# Nanobody substitutions against a SpoVG family protein

The target is a SpoVG family protein from Melioribacter roseus, or possibly one domain of it. The site combines the face of a helix with a neighboring loop and the strands on either side of that loop.

Target sequence: MKILRMSKVQSGGKTVAFFDIQTDDGIVIKGFRLVNGANGLFLSAPNEKGKDGKFYETVILPKEMKKELEKKAVDEYNR

Starting nanobody (VHH) sequence: QVQLQESGGGLVQAGGSLRLSCAASGRLSNFYLVGWFRKAPGKEREFVAAINIRGGSTYYADSVKGRFAFSRDNAKNTVYLQMNSLKPEDTAVYYCVAAVGLGGSPRDPENYHYWGQGTQVTVSS

Here is the predicted structure of the unmutated complex.
């Protein structure tokens, strides 16, 4: 998979970048974020607000795919 | 790309000391953990030590506690592992490792996203 584009954010919130991905099969998934958390950078998958007002991920990555994407996102962010 | 570069390995007599260095091409504060694993011939990779970069907590394998210690230079994006009272059983290739993301055990090699090329440490009896 690859990162299609990354938009870096300087607004002072915890989100530091937005990005979209393309899977090896060609699927484009939009709405990923890179977040500056208390213990460093982490990946936030696309989500939606449910009728209960809580946010739920709409894309669930297998563990190994999530690890690969975390690496690629941090690498792109550091460019 | 983020890369990890180890240095400071070599040959030392038992009881001696070495300091390993690991330089990161990105900011240390982007990582959750930075640490070291080692691989000796005929053995599986084993956890040596790790540091939670922002929290400062350190973790050591029982076999190295009291002998090995972390330090760091944030301006150089570098961590150091001081290895004292070295023993022949410390002989291995030492890999610098780094992880991003939320949580995960410092002891599990599958939690680490970045691995250096390794530096040989040989402790003669």
């Amino acid at each position: 998979m690859k990162i299609l584009r990354m938009s870096k954010v300087q607004s002072g919130g915890k989100t530091v970048a937005f990005f979209d991905i393309q899977t090896d099969d060609g699927i484009v998934i939009k709405g990923f974020r890179l977040v500056n958390g208390a213990n460093g950078l982490f990946l936030s998958a696309p989500n939606e607000k449910g009728k209960d007002g809580k946010f739920y991920e709409t894309v669930i990555l297998p563990k190994e795919m999530k690890k690969e994407l975390e690496k690629k996102a941090v690498d792109e962010y550091n460019r | 790309q983020v890369q990890l570069q180890e240095s400071g390995g070599g040959l030392v007599q038992a009881g001696g000391s070495l300091r390993l260095s690991c330089a990161a091409s990105g900011r240390l504060s982007n990582f959750y953990l930075v640490g070291w694993f080692r691989k000796a011939p005929g053995k599986e990779r084993e956890f040596v030590a790790a540091i939670n970069i922002r929290g400062g907590s350190t973790y050591y394998a029982d076999s190295v506690k009291g002998r090995f210690a972390f330090s760091r230079d944030n301006a150089k994006n570098t961590v150091y592992l001081q290895m004292n009272s070295l023993k022949p059983e410390d002989t291995a290739v030492y890999y610098c490792v780094a992880a991003v993301g939320l949580g995960g055990s410092p002891r599990d090699p599958e939690n680490y996203h970045y691995w250096g090329q390794g530096t040989q440490v040989t402790v003669s009896s």

Numbering is sequential along each chain, not by an antibody scheme. All structures here are models, and all binding effects are predicted from them rather than measured.

The target's strands and loop span N36 to F42, and its helix presents K67, E70, K71, V74, D75 and N78. The nanobody meets this surface with all three CDR loops and its N-terminus. Each round substitutes a nanobody residue in the incumbent, the best design so far.

## Round 1: R54P

Would dropping R54P from the panel mean missing a better binder? No, predicted binding declines sharply. In CDR2, R54 hydrogen-bonds to the target's N36 and the backbone of G37, and rests against N39 and G40. With proline, no reliable pose emerges. Its ring cannot donate hydrogen bonds and restricts the backbone, either of which could explain the loss.

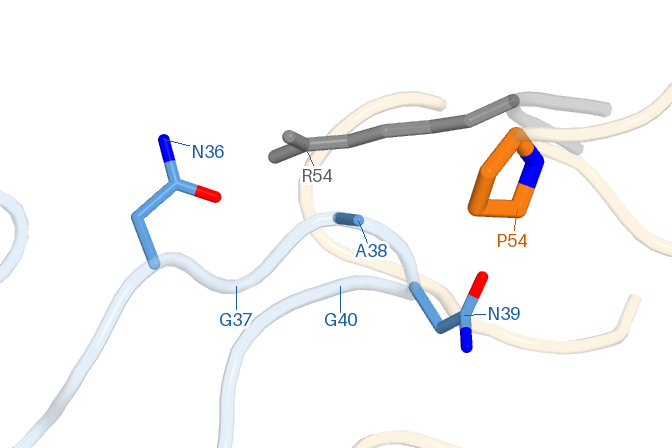
R54P beside target residues N36 to G40, with the old side chain gray, the new one orange and the target's residues blue. These views use one predicted model apiece and draw its polar contacts as dashes; the text follows the consensus of the predictions, so the two can differ.

## Round 2: R54L

Would R54L be a gain or a loss for predicted binding? A large loss. Again the complex cannot be modelled with confidence. Leucine leaves the backbone freer than proline does, but it has no polar tip for the target's N36 and G37. This points toward the missing arginine chemistry as the shared problem.

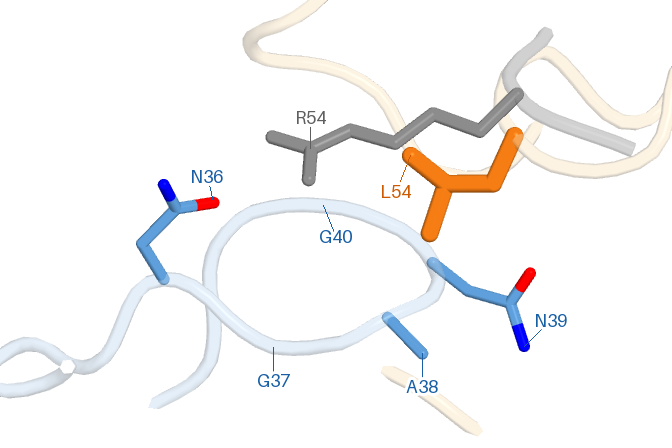
R54L laid onto the earlier design's pose, beside target residues N36 to G40.

## Round 3: L102K

Does L102K make the nanobody bind better in the model? Yes, predicted binding goes up. This CDR3 position lies against the target's F42, both before and after. Lysine's hydrocarbon stem can cover an aromatic ring while its charged end stays in water, which may suit a partly exposed spot, though the contacts alone do not explain the gain. L102K is carried forward as the new incumbent.

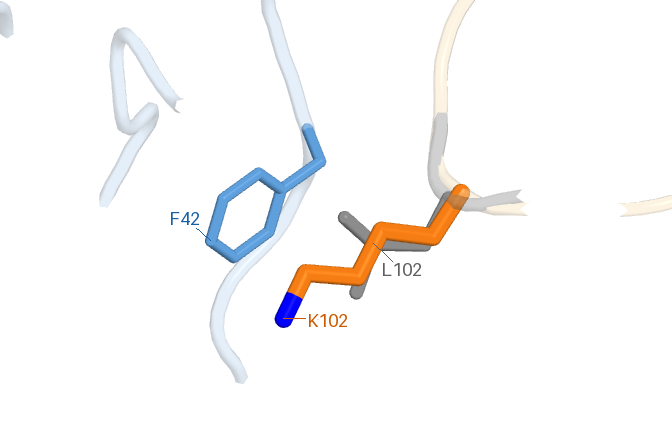
L102K beside the target's F42.

## Round 4: N30R

Is the N30R variant predicted to bind more strongly or more weakly than the incumbent? Much more weakly. In CDR1, N30 sits against the target's L41, and their backbones share a hydrogen bond. The arginine variant has no dependable pose. A long, charged side chain may be hard to accommodate where the main chains come so close.

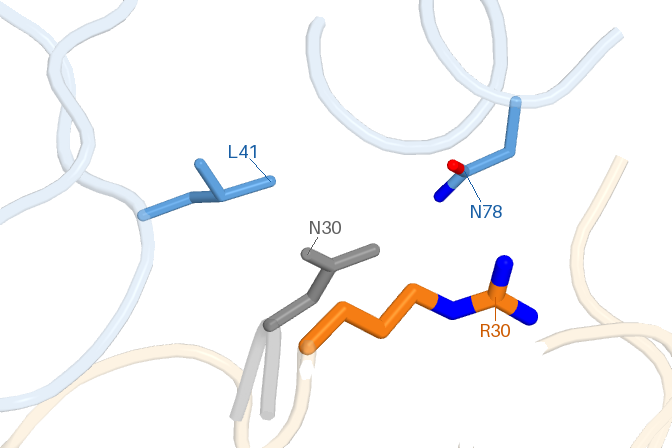
N30R beside the target's L41 and N78.

## Round 5: V100L

Is the nanobody expected to bind better with V100L? No, far worse. V100 in CDR3 nestles against E70 and V74 on the target's helix, and so does leucine, but the surrounding contacts shift.

The nanobody's V2 loses touch with the target's N78, H113 stops packing against E70, and Y114 loses its hydrogen bond to the K71 backbone. In exchange, the nanobody's Y32 settles against the target's N39, E110 forms a salt bridge with K63, and H113 makes a backbone hydrogen bond to K71. The larger side chain appears to nudge the nanobody into a poorer fit along the helix.

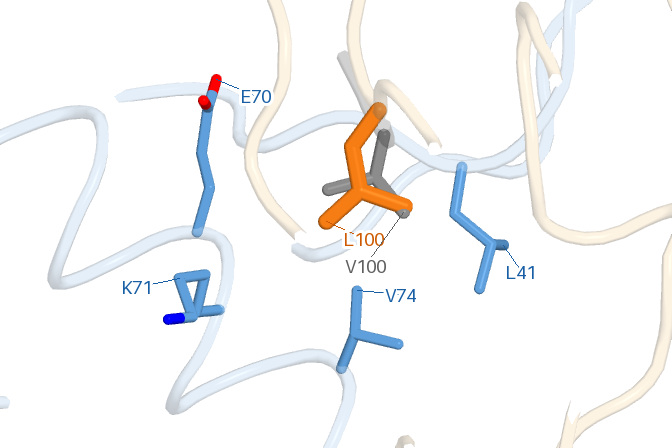
V100L among the target's L41, E70, K71 and V74.

## Round 6: R54W

If R54W were left out, would a better binder be overlooked? No, computed binding falls steeply. Arginine's contacts with the target's N36 to G40 stretch give way to an uncertain pose. Tryptophan is large and has a hydrogen-bond donor, but its rigid ring probably cannot reproduce the reach and geometry of arginine's tip.

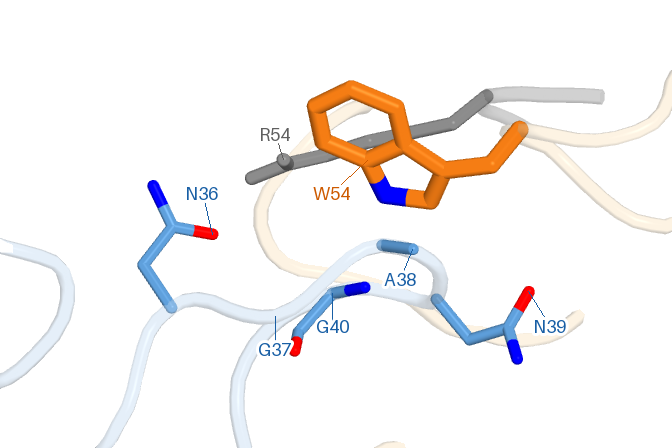
R54W beside target residues N36 to G40.

## Round 7: V100I

Does V100I count as a gain or a loss in the predictions? A large loss. Isoleucine keeps valine's contacts with the target's E70 and V74, and the nanobody's Y32 gains packing against N39, so the contacts do not account for the drop. Since isoleucine and leucine are each just one carbon larger than valine, a tight size limit is a reasonable inference.

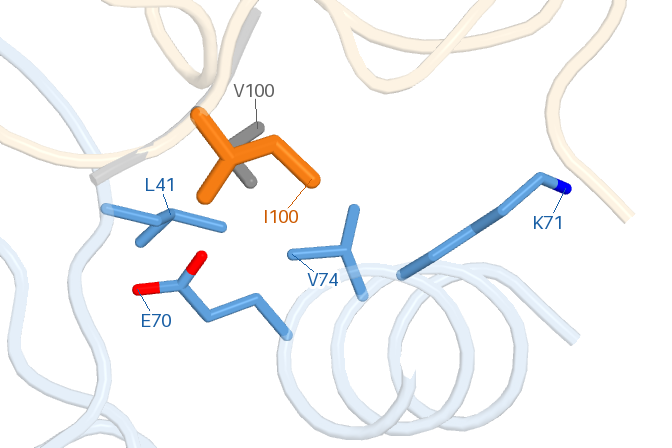
V100I among the target's L41, E70, K71 and V74.

## Round 8: P109E

Does P109E raise predicted binding? No, it stays about the same. P109 in CDR3 only grazes the target's K67, as does glutamate. An acid near a lysine might seem attractive, but no salt bridge forms in the model. The incumbent keeps its proline.

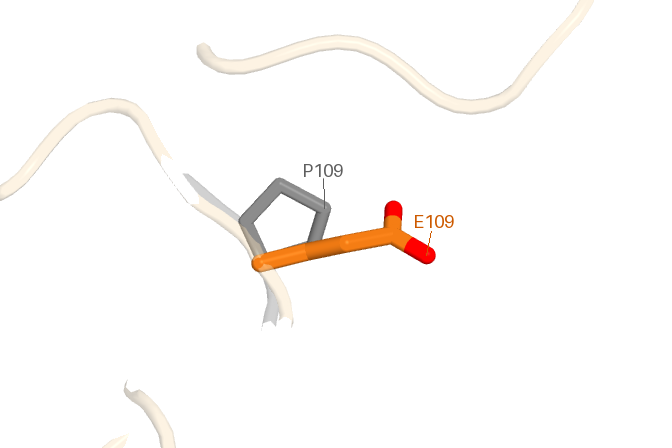
P109E, with no target residue close enough to be drawn.

## Round 9: Y32G

Is the Y32G variant stronger or weaker than the incumbent in modelled binding? Weaker. In the incumbent, Y32 of CDR1 makes only glancing contact with the target's N39, and glycine does likewise, so direct contacts say little about the decline. Removing the ring and freeing the backbone may leave CDR1 less well supported.

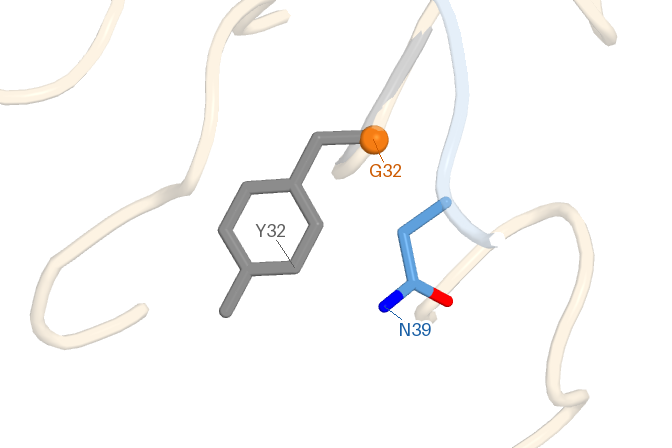
Y32G beside the target's N39.

## Round 10: G101D

Does the nanobody bind better with G101D, according to the model? No, far worse. G101 in CDR3 forms a main-chain hydrogen bond with the backbone of the target's L41, and the aspartate variant finds no convincing pose. Glycine probably allows this close approach because it has no side chain. Aspartate adds bulk, along with a negative charge that the target's nearby E70 could repel.

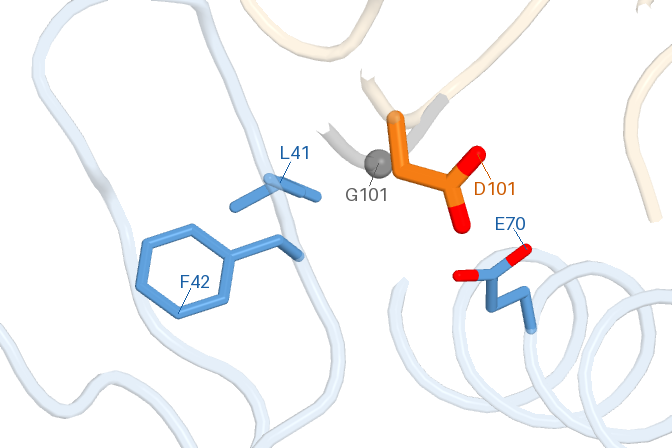
G101D laid onto the earlier design's pose, among the target's L41, F42 and E70.

## Round 11: N52T

Would setting N52T aside mean passing over a better binder? No, it is predicted to bind about the same. N52 in CDR2 just brushes the target's N39, while threonine makes no consistent contact with the target. The nanobody's Y32 moves into contact with N39, without evident benefit. Position 52 seems peripheral, and the incumbent stands.

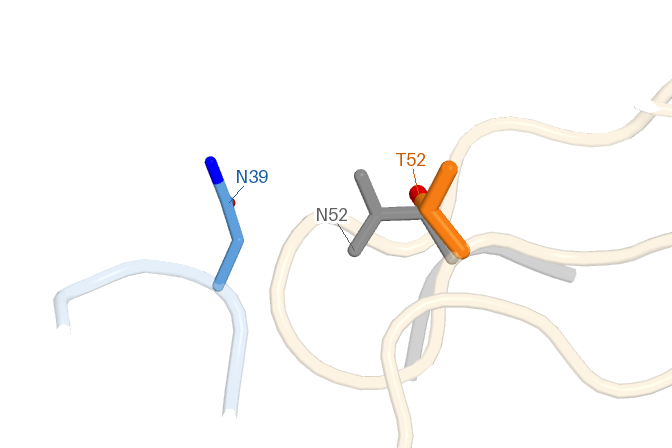
N52T near the target's N39.

## Round 12: S29P

Would S29P bring a predicted gain or loss? A large loss. S29 in CDR1 hardly meets the target, only skimming G40, yet the proline variant cannot be placed with confidence. The cause may be indirect: proline constrains the main chain right beside the nanobody's N30, whose backbone pairs with the target's L41.

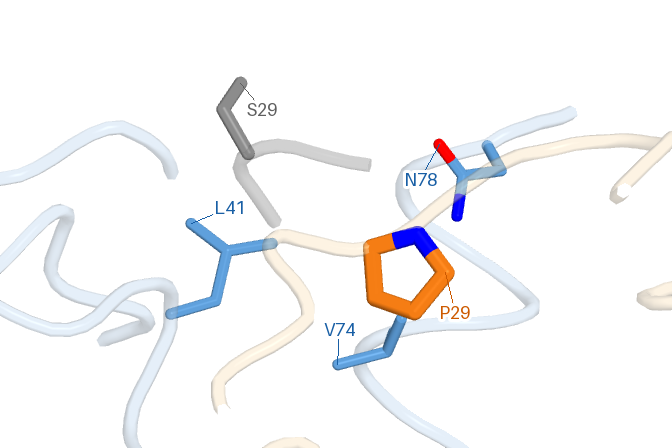
S29P laid onto the earlier design's pose, near the target's L41, V74 and N78.

## Round 13: N30Q

Does N30Q improve computed binding? Yes, it goes up. Glutamine preserves both the backbone pairing and the packing with the target's L41. It also hydrogen-bonds to the target's N78, a link present in the starting model but absent from the incumbent. Meanwhile, the nanobody's R54 loses its packing against the target's G40.

An extra methylene probably lets the neutral amide reach the helix more comfortably, without the bulk and charge of arginine. N30Q is carried forward, making L102K+N30Q the incumbent.

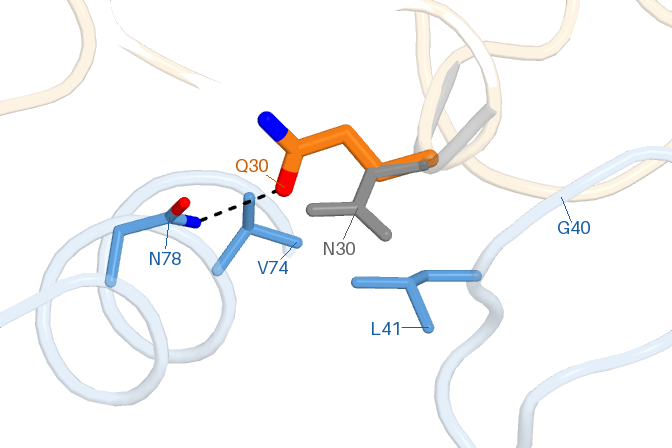
N30Q among the target's G40, L41, V74 and N78.

## Round 14: E110W

Is the E110W variant expected to be a stronger or weaker binder than the incumbent? Much weaker. E110 in CDR3 makes a backbone hydrogen bond to the target's K67, and with tryptophan no trustworthy pose is found. A backbone bond can survive a side-chain change in principle, so the bulky ring may distort the loop, or the acid's charge may matter near the target's lysines.

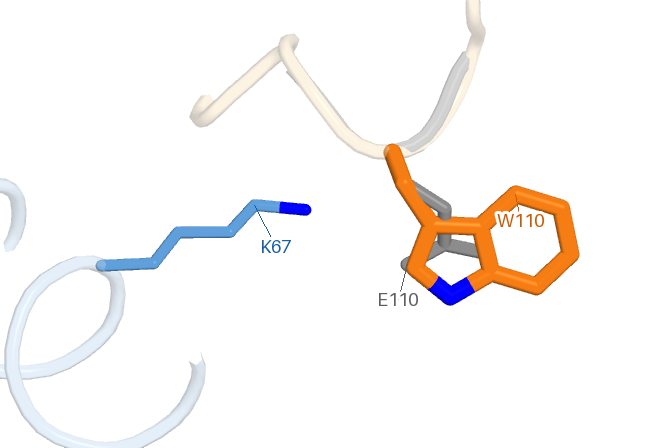
E110W laid onto the earlier design's pose, beside the target's K67.

## Round 15: V100G

Is binding predicted to be better with V100G? No, far worse. Glycine removes the side chain that rests on the target's E70 and V74, and the model no longer settles on a clear pose. It likely leaves a gap and loosens CDR3. Together with leucine and isoleucine, this suggests a space that must be filled but not overfilled.

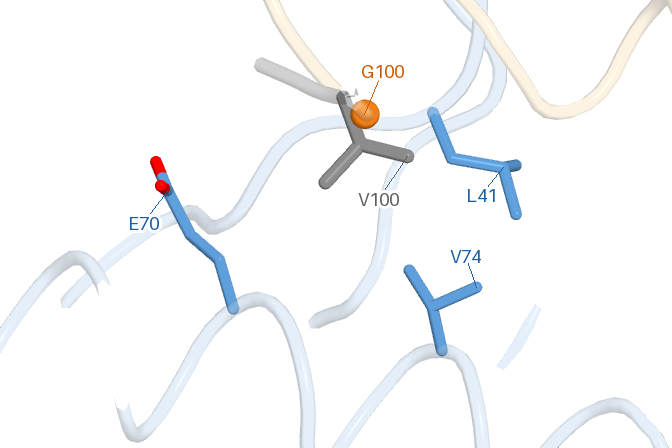
V100G laid onto the earlier design's pose, among the target's L41, E70 and V74.

## Round 16: R54I

Would cutting R54I from the panel cost a better binder? No, expected binding drops a long way. Isoleucine still lies against the target's N39, but the hydrogen bonds to N36 and the G37 backbone disappear. As with proline, leucine and tryptophan, a largely nonpolar side chain seems unable to replace arginine against this polar loop.

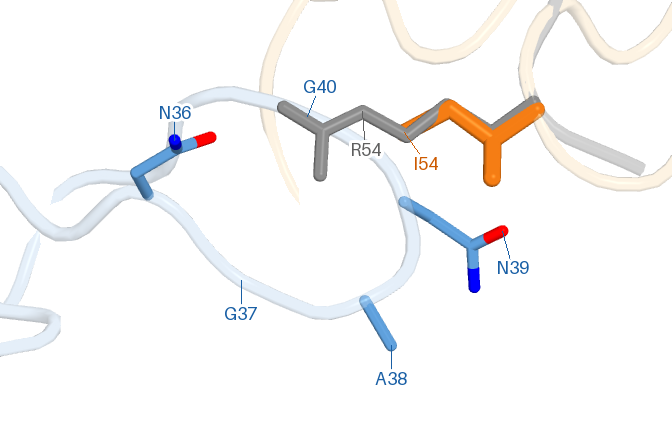
R54I beside target residues N36 to G40.

## Round 17: V100R

Is V100R a gain or a loss for modelled binding? A large loss. Arginine might be imagined pairing with the target's E70, but valine's packing against E70 and V74 is replaced by no credible pose at all. If even one extra carbon is too much here, arginine is probably far too large.

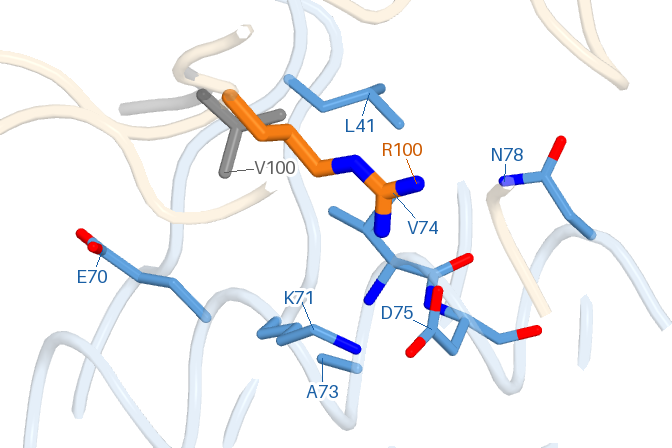
V100R laid onto the earlier design's pose, near the target's L41, E70, K71, V74 and N78.

## Round 18: Y32H

Does Y32H make the nanobody a better binder in the predictions? No, binding stays about the same. Histidine rests against the target's N39, which tyrosine only grazes, but the closer contact brings no clear advantage. Given the decline with glycine, a ring here may serve mainly to support CDR1. The incumbent keeps its tyrosine.

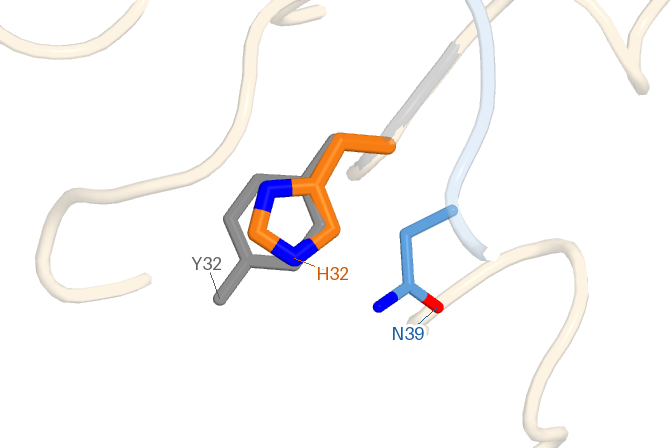
Y32H beside the target's N39.

## The best design

The best design overall is L102K+N30Q. It is predicted to bind better than the starting nanobody, and its interface is modelled with confidence.

Final sequence: QVQLQESGGGLVQAGGSLRLSCAASGRLSQFYLVGWFRKAPGKEREFVAAINIRGGSTYYADSVKGRFAFSRDNAKNTVYLQMNSLKPEDTAVYYCVAAVGKGGSPRDPENYHYWGQGTQVTVSS

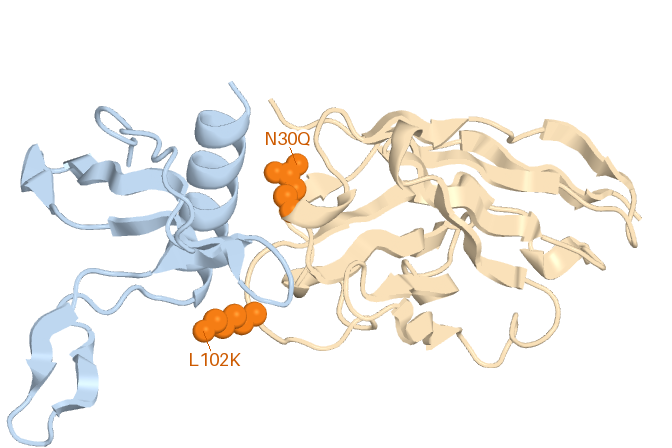
The whole final complex, with the target pale blue, the nanobody pale orange and the substituted side chains Q30 and K102 as orange spheres.

## What this target wants from a binder

Along the target's strands and loop, the predictions favor close backbone pairing and well-placed polar groups. Nanobody positions 30 and 101 both pair with the backbone of the target's L41. Glutamine is preferred at 30, where it also reaches the target's N78, and glycine at 101. Arginine at 54 supplies hydrogen bonds to the target's N36 and G37, and lysine at 102 does better than leucine against the target's F42.

On the helix, the predictions favor valine at nanobody position 100, fitted against the target's E70 and V74, and glutamate retained at 110 beside K67. The nanobody's V2, Y112, H113 and Y114 also hold the helix, though none is tested by substitution.

Positions 52 and 109 tolerate the substitutions tried, and 32 accepts either tyrosine or histidine. The predictions argue against nonpolar replacements at 54, larger or smaller residues at 100, aspartate at 101, arginine at 30, tryptophan at 110, and proline at 29 or glycine at 32, which may disturb the shape of CDR1.